The surface this binder covers is a patch of strands and an adjoining loop on a DUF1508 domain-containing protein from Cytophagales. The strands offer leucine and isoleucine side chains alongside arginines and an aspartate, while the loop carries a tyrosine among polar neighbours. A 67-residue minibinder lays two helices against this mixed surface.

The target's sequence is: MGKFKVFKSTVNQQYFFRFNASNGEQILSSEMYTTKQNCYNGIAAVKSRAPYDSAYLRIDNPLDYRFNMISTNYQVIARSSEGYTTKVNRENAIGVVKNEAPTAPIEDLS

The starting binder's sequence is: HNSSGSGGLSDEEAEALRARMKILLQILAYLYDKLYRSPMSPKERKRLQKLARETRKAAMKVAAALQ

This is the structural model for those sequences.
Amino acid sequence: MGKFKVFKSTVNQQYFFRFNASNGEQILSSEMYTTKQNCYNGIAAVKSRAPYDSAYLRIDNPLDYRFNMISTNYQVIARSSEGYTTKVNRENAIGVVKNEAPTAPIEDLS
Amino acid sequence: HNSSGSGGLSDEEAEALRARMKILLQILAYLYDKLYRSPMSPKERKRLQKLARETRKAAMKVAAALQ
């Protein structure tokens, strides 16, 4: 089962989340949030946007295929944690987010 | 063929706005990726953040015009 994880940075005391696929791969990373509530709002935004292909902005470079997730007002809400060596692997990762993120539980490790 | 004089968008105007939206979203994707991944001076970071805000505003304006 895919999972969101919430962390608090010991460097700046801000909150961030990651999304891990059911196979343990870290697929999404968030920005830093000054409050935990805003971090949770970011997760809700990812969950609500995840089913829609329009939420994914793709960045194509040879051997480094990435994506961002955006809100309906075009703000970034998450990004791919790594670059993928092929477009197919990036699209598979997007497919996992589409399928698993909407119902993924949240583990608060902050 | 006979859509002139209406208050709505012509097919040609709508196609141009969709092409513009595609370009704006490509720019946003690039800017967001640079801001997250690339080390840069504080001055350059502020410049890219301003450009991303302006690009987002332009995308919202195009989206509103297409509605």
């Amino acid at each position: 089962m895919g999972k969101f994880k919430v962390f608090k940075s010991t460097v700046n005391q801000q909150y961030f989340f990651r999304f891990n696929a059911s196979n343990g791969e870290q697929i999404l990373s968030s920005e830093m949030y000054t409050t935990k509530q805003n971090c949770y709002n970011g997760i809700a935004a990812v969950k609500s946007r995840a089913p829609y292909d329009s939420a994914y902005l793709r960045i194509d470079n040879p051997l480094d295929y990435r994506f961002n997730m955006i809100s309906t007002n075009y703000q970034v809400i998450a990004r791919s944690s790594e670059g993928y060596t092929t477009k197919v692997n990036r699209e598979n990762a997007i497919g996992v987010v589409k399928n698993e993120a909407p119902t993924a539980p949240i583990e608060d490790l902050s | 063929h006979n859509s002139s004089g209406s208050g709505g968008l012509s097919d040609e105007e709508a196609e141009a706005l969709r092409a513009r939206m595609k370009i704006l979203l490509q720019i946003l994707a690039y800017l967001y990726d640079k801001l997250y991944r690339s080390p840069m001076s504080p001055k350059e970071r502020k410049r890219l953040q301003k450009l991303a805000r302006e690009t987002r505003k332009a995308a919202m304006k195009v989206a509103a015009a297409l509605q």

Every structure here, and the effect of every sequence change, is inferred by computation rather than measured.

## Design 1: A29L

When you put A29L into the binder, predicted affinity for the target falls sharply. A29 sits on the first helix and rests against the target's L57. Leucine might seem a natural partner for another leucine, but the variant has no reliable pose. The likely explanation is space: alanine lets a helix approach closely, and a larger side chain could hold it away.

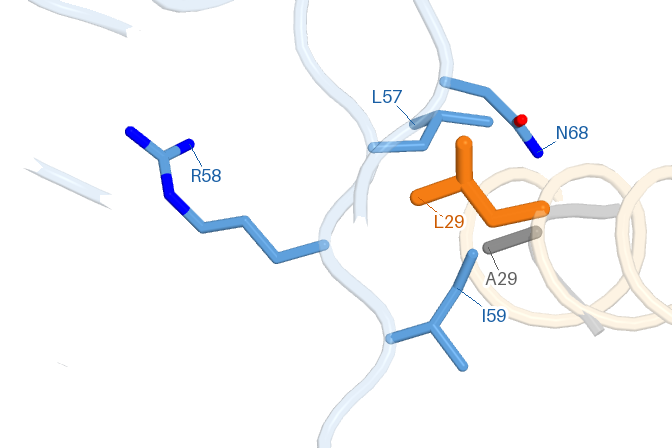
A29L laid onto the earlier pose near the target's L57, R58, I59 and N68, with the old side chain in gray, the new one in orange and target residues in blue. In every panel, a dashed line is a polar contact in that particular model; only those that persist from model to model count as bonds in the text.

## Design 2: R56T

With R56T, the binder is predicted to bind much more weakly than the starting design. From the second helix, R56 lies along the target's N73, Y74 and Q75 and hydrogen bonds to the backbone of N73. Threonine is probably too short to cover that loop, and the model cannot place the variant with confidence.

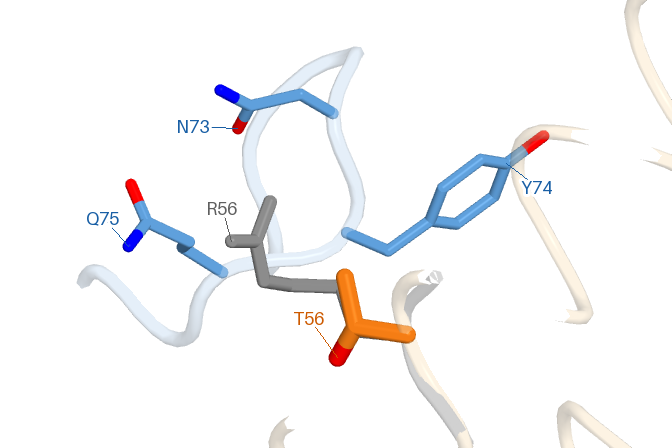
R56T overlaid on the earlier pose, beside the target's N73, Y74 and Q75.

## Design 3: Y32L

It would seem that Y32L leaves predicted affinity lower. The binder's Y32, on the first helix, touches the target's V76 and hydrogen bonds to the backbone of the target's Y74. Leucine stays hydrophobic but has neither the ring nor the hydroxyl. No dependable pose emerges, and either loss could be responsible.

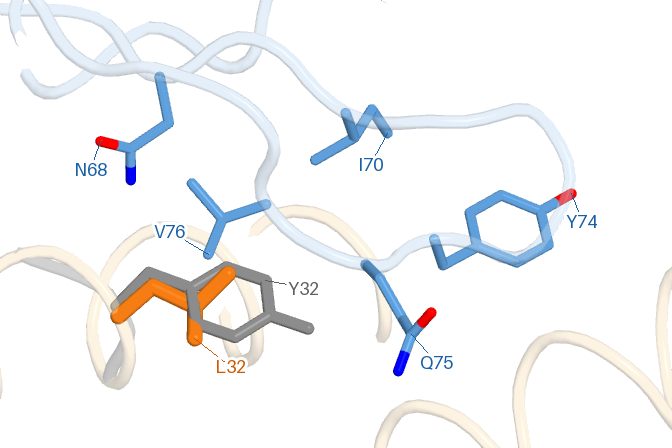
Y32L laid onto the earlier pose, with the target's Y74, Q75 and V76.

## Design 4: M21H

Put M21H into the binder and predicted affinity rises. M21, on the first helix, only grazes the target's Y74. Histidine packs against that tyrosine and hydrogen bonds to it, and the binder's L28 now reaches it too. A ring with polar nitrogens plausibly suits tyrosine better than a flexible methionine does. M21H is carried forward in the best design so far.

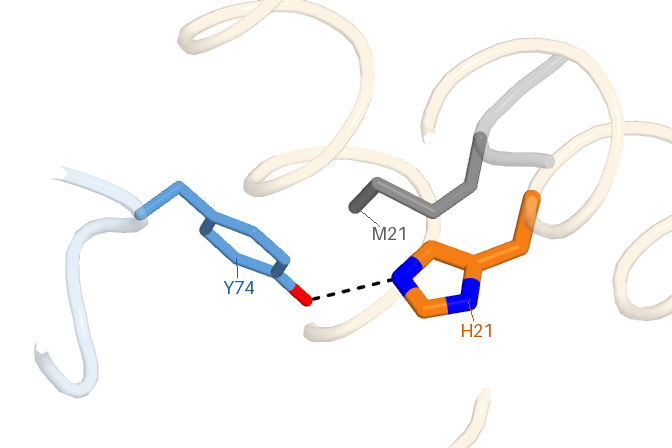
M21H next to the target's Y74.

## Design 5: R56Y

The R56Y variant is expected to bind far more weakly than the best design so far. Its placement is uncertain, so nothing can be seen to replace arginine's contacts with the target's N73, Y74 and Q75. Tyrosine is large and can hydrogen bond, which suggests that those properties alone are insufficient. Arginine's flexibility or charge may matter.

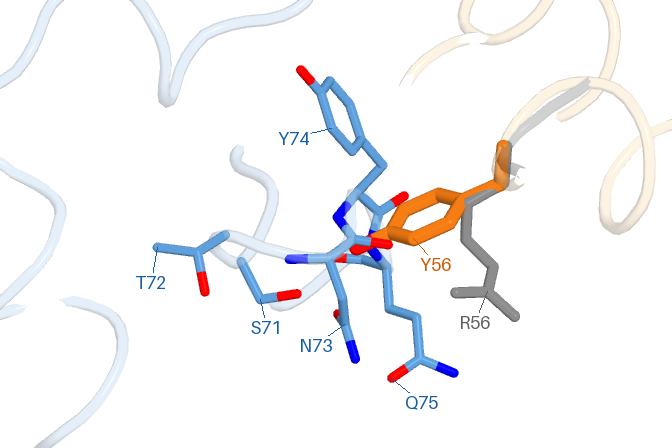
R56Y overlaid on the earlier pose, along the target's loop from S71 to Q75.

## Design 6: R56L

R56L appears to leave computed affinity much lower, again without a trustworthy pose. Leucine could mimic part of arginine's hydrocarbon stem, but its side chain cannot bond to the backbone of the target's N73. Threonine, tyrosine and leucine all lack a long, flexible reach ending in a positive charge, so that combination is probably what suits this loop.

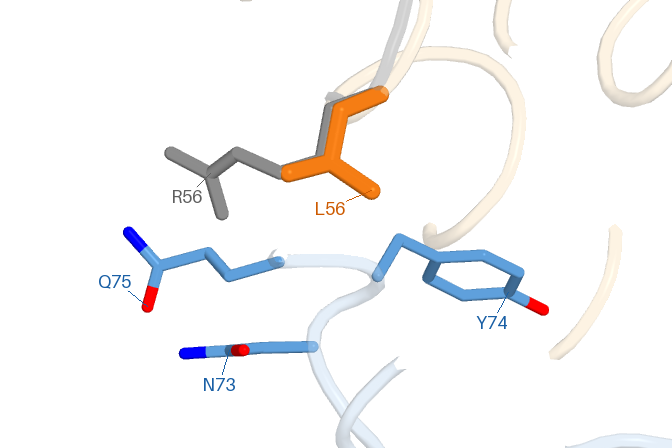
R56L laid onto the earlier pose by the target's N73, Y74 and Q75.

## Design 7: L28E

When L28E goes into the binder, predicted affinity drops steeply. In the best design so far, L28 on the first helix packs against the target's L57 and Y74. Glutamate would bring a charge into that hydrophobic contact, where shedding its water is likely to be costly. The model finds no convincing arrangement for the variant.

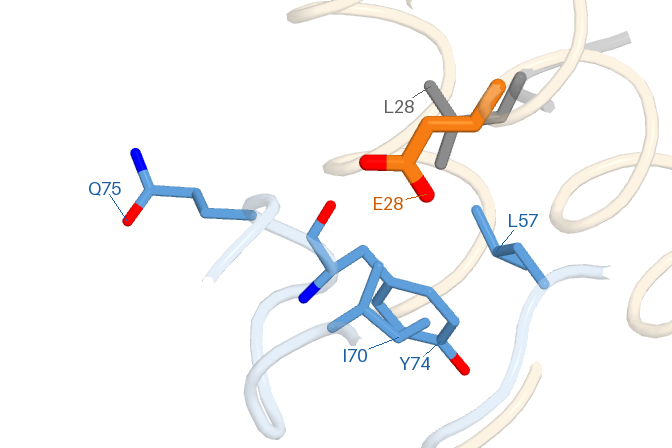
L28E overlaid on the earlier pose, among the target's L57, I70, Y74 and Q75.

## Design 8: Y36L

With Y36L, modelled binding is far weaker than for the best design so far. Y36, late in the first helix, lies against the target's R79. Aromatic rings make good partners for arginine's flat, charged tip, and leucine has no such face. That may be why the complex can no longer be predicted with confidence.

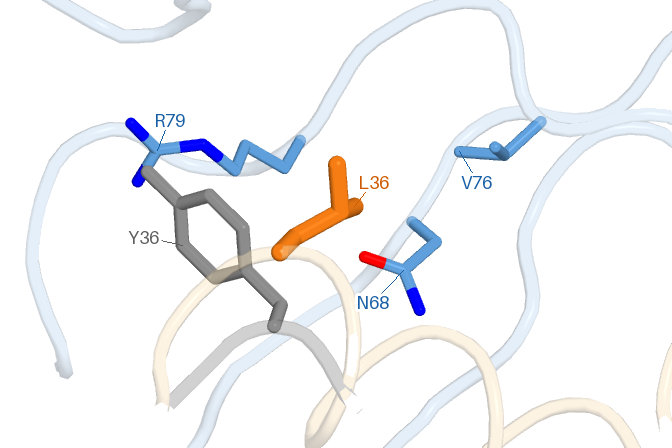
Y36L with the target's N68, V76 and R79.

## Design 9: D33L

It would seem that D33L leaves predicted affinity far lower. D33, on the first helix, touches the target's I59, so a hydrophobic replacement looks reasonable on paper. Yet the variant has no reliable pose, which that contact alone does not explain. The target's R66 is nearby, and a negative charge may be useful in its neighbourhood.

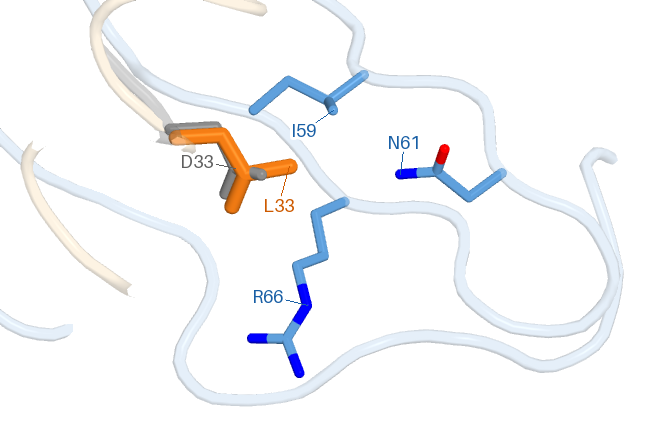
D33L laid onto the earlier pose near the target's I59, N61 and R66.

## Design 10: A63G

When you put A63G into the binder, predicted affinity goes up. This second-helix position only brushes the target's Y74, before and after. Elsewhere, the binder's R56 stops packing against the target's N73 but keeps its hydrogen bond. The contacts do not explain the gain, and glycine usually makes a helix less stable. A63G joins M21H in the best design so far.

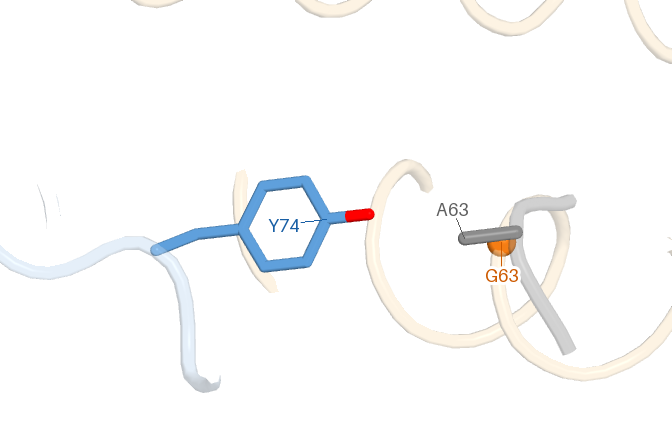
A63G beside the target's Y74.

## Design 11: M60Y

The M60Y variant is predicted to bind more weakly than the best design so far. M60, on the second helix, touches both N73 and Y74 of the target. Tyrosine keeps only the Y74 contact, and the binder's R56 loses its hydrogen bond to the N73 backbone. A rigid ring may follow this loop less well than a pliable methionine.

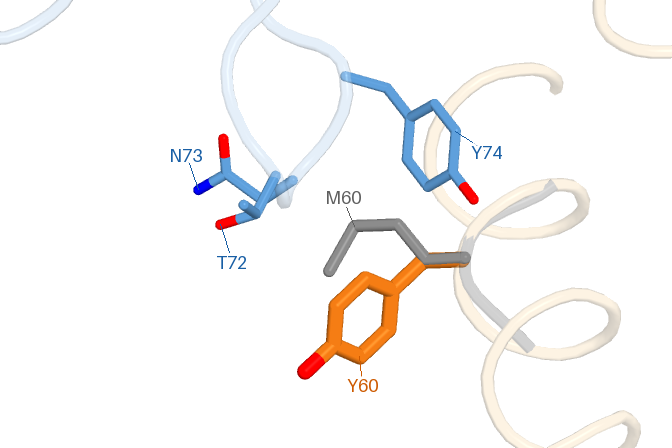
M60Y with the target's T72, N73 and Y74.

## Design 12: D33V

D33V appears to leave expected affinity much lower. Valine is smaller than leucine, yet it too gives no credible pose in place of aspartate's contact with the target's I59. Excess bulk is therefore an unlikely common cause. Both substitutions remove a polar, negatively charged group, which seems the better explanation.

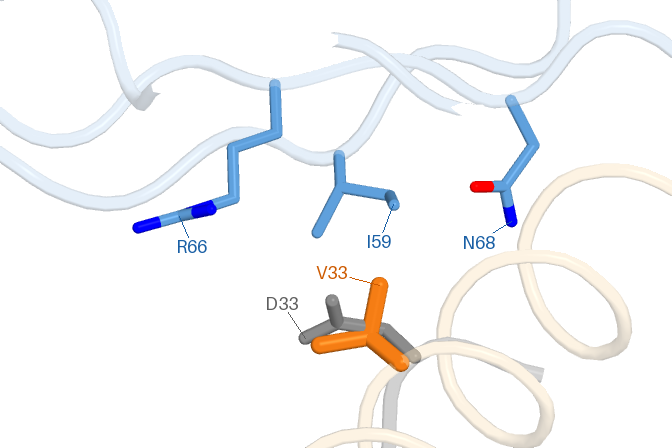
D33V overlaid on the earlier pose, near the target's I59, R66 and N68.

## Design 13: S3P

Put S3P into the binder and predicted affinity holds about level. The position lies in a loop at the start of the chain, where neither serine nor proline makes a lasting contact with the target. Stiffening the backbone here presumably matters little to the interface, and the substitution is not kept.

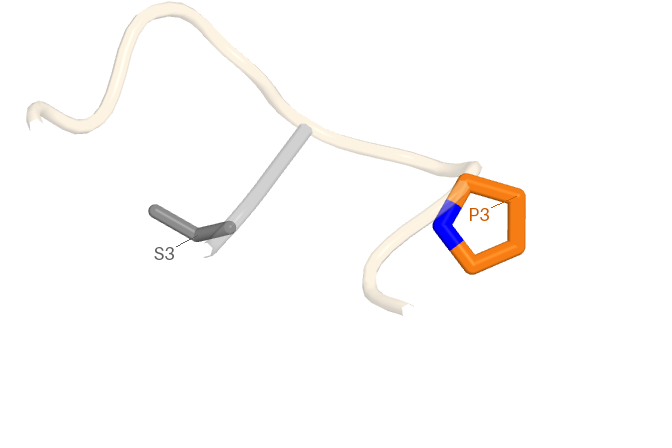
S3P, with the old binder laid onto the new pose and no target residue close enough to draw.

## Design 14: L28I

With L28I, the binder is expected to bind far more weakly than the best design so far. Isoleucine matches leucine in size and hydrophobicity, but it branches closer to the backbone and is less comfortable in a helix. The pose becomes uncertain. Together with L28E, this suggests that packing against the target's L57 and Y74 takes leucine's shape as well as its nonpolar character.

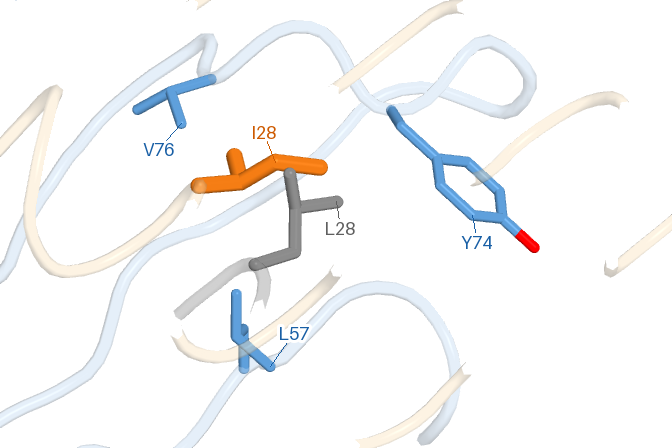
L28I with the target's L57, Y74 and V76.

## Design 15: A29K

It would seem that A29K leaves predicted affinity much lower. Lysine puts a long, charged chain where alanine meets the target's L57, and the model cannot settle on a placement. Leucine and lysine differ in chemistry but both are much larger than alanine, supporting the idea that room here is tight.

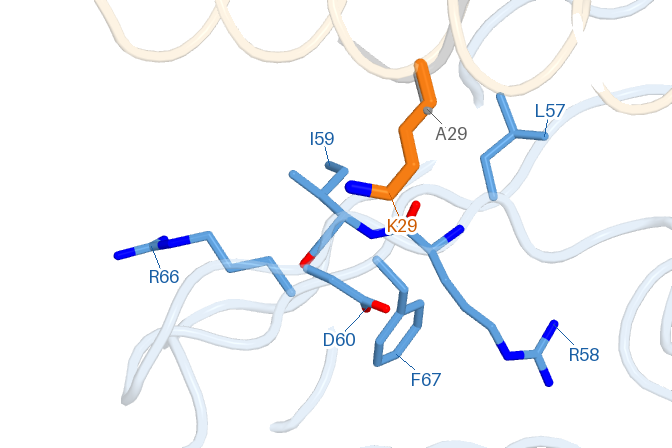
A29K laid onto the earlier pose, near the target's L57, I59, D60 and R66.

## Design 16: Y36F

When you put Y36F into the binder, computed affinity falls. Phenylalanine still lies against the target's R79. Elsewhere, the binder's A29 gains contact with the target's I59, while the binder's Y32 loses one it had been making with the target's L57. The decline is smaller than with Y36L, suggesting that the ring does part of the job and the hydroxyl adds something, although no hydrogen bond from it is seen.

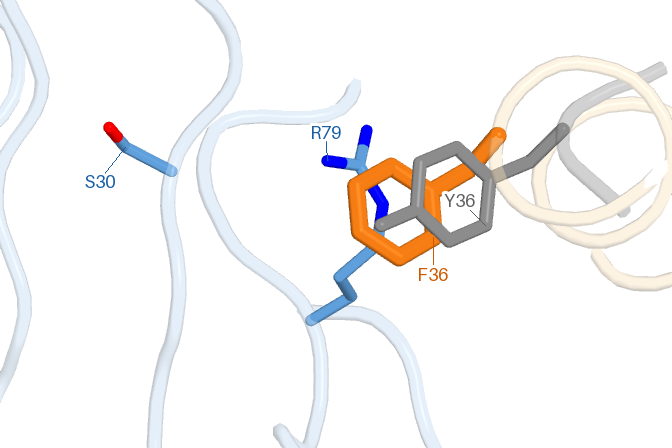
Y36F beside the target's S30 and R79.

## Design 17: R37N

The R37N variant is predicted to bind far more weakly than the best design so far. R37, on the first helix, forms a salt bridge with the target's D64 and packs against the target's R66 despite their like charges. Short, neutral asparagine loses the bridge and only skims the target's R66 and R79. The binder's L28 and A59 also lose contact with the target's Y74, so the salt bridge may help seat the whole binder.

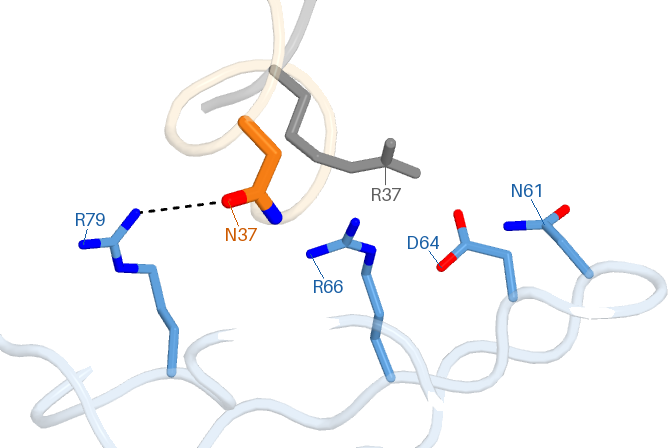
R37N among the target's N61, D64, R66 and R79.

## Design 18: A59L

A59L appears to leave predicted affinity higher. Both alanine and leucine at this second-helix position pack against the target's Y74, but leucine probably covers more of the ring. The gain comes even though the binder's L28 loses contact with that tyrosine and its R56 loses the hydrogen bond to the target's N73. That bond is therefore unlikely to be the whole reason arginine is favored there. A59L is kept.

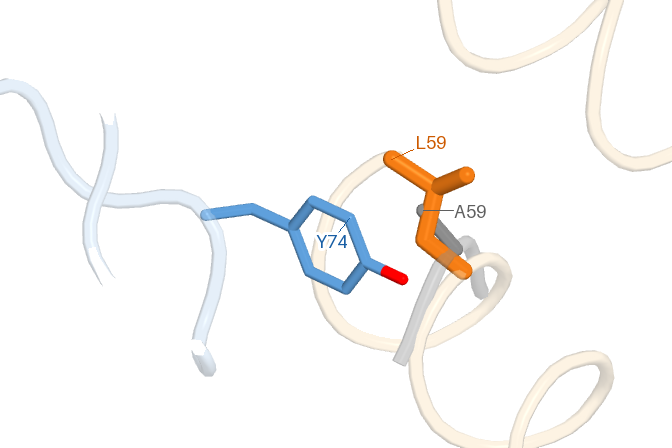
A59L next to the target's Y74.

## The final design

The best design overall is M21H+A59L+A63G. It has a confidently modelled interface and is predicted to bind far more strongly than the starting binder.

Its sequence is: HNSSGSGGLSDEEAEALRARHKILLQILAYLYDKLYRSPMSPKERKRLQKLARETRKALMKVGAALQ

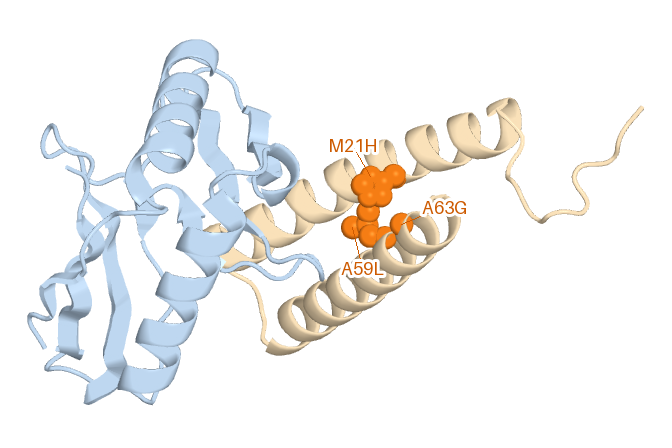
The final complex, with the target in pale blue, the binder in pale orange and the side chains that differ from the start as orange spheres.

## What this target wants

The predictions favor a binder that surrounds the target's Y74, and all the retained substitutions lie near it. From the binder, H21 hydrogen bonds to it, Y32 bonds to its backbone, and L25, R56, L59 and M60 pack against it. Binder position 56 does best with arginine, and position 60 prefers methionine to tyrosine. Glycine is favored over alanine at binder position 63, for reasons that remain unclear.

Over the target's L57, the predictions favor a close hydrophobic fit, with leucine at binder position 28 and a small alanine at 29. Further along that helix, they favor aspartate at 33 by the target's I59, tyrosine at 36 against the target's R79, and arginine at 37 to pair with the target's D64.

The changes to avoid, by the same predictions, are bulk at binder position 29, a negative charge or altered branching at 28, hydrophobic replacements at 33, and the loss of either tyrosine at 32 and 36 or either arginine at 37 and 56.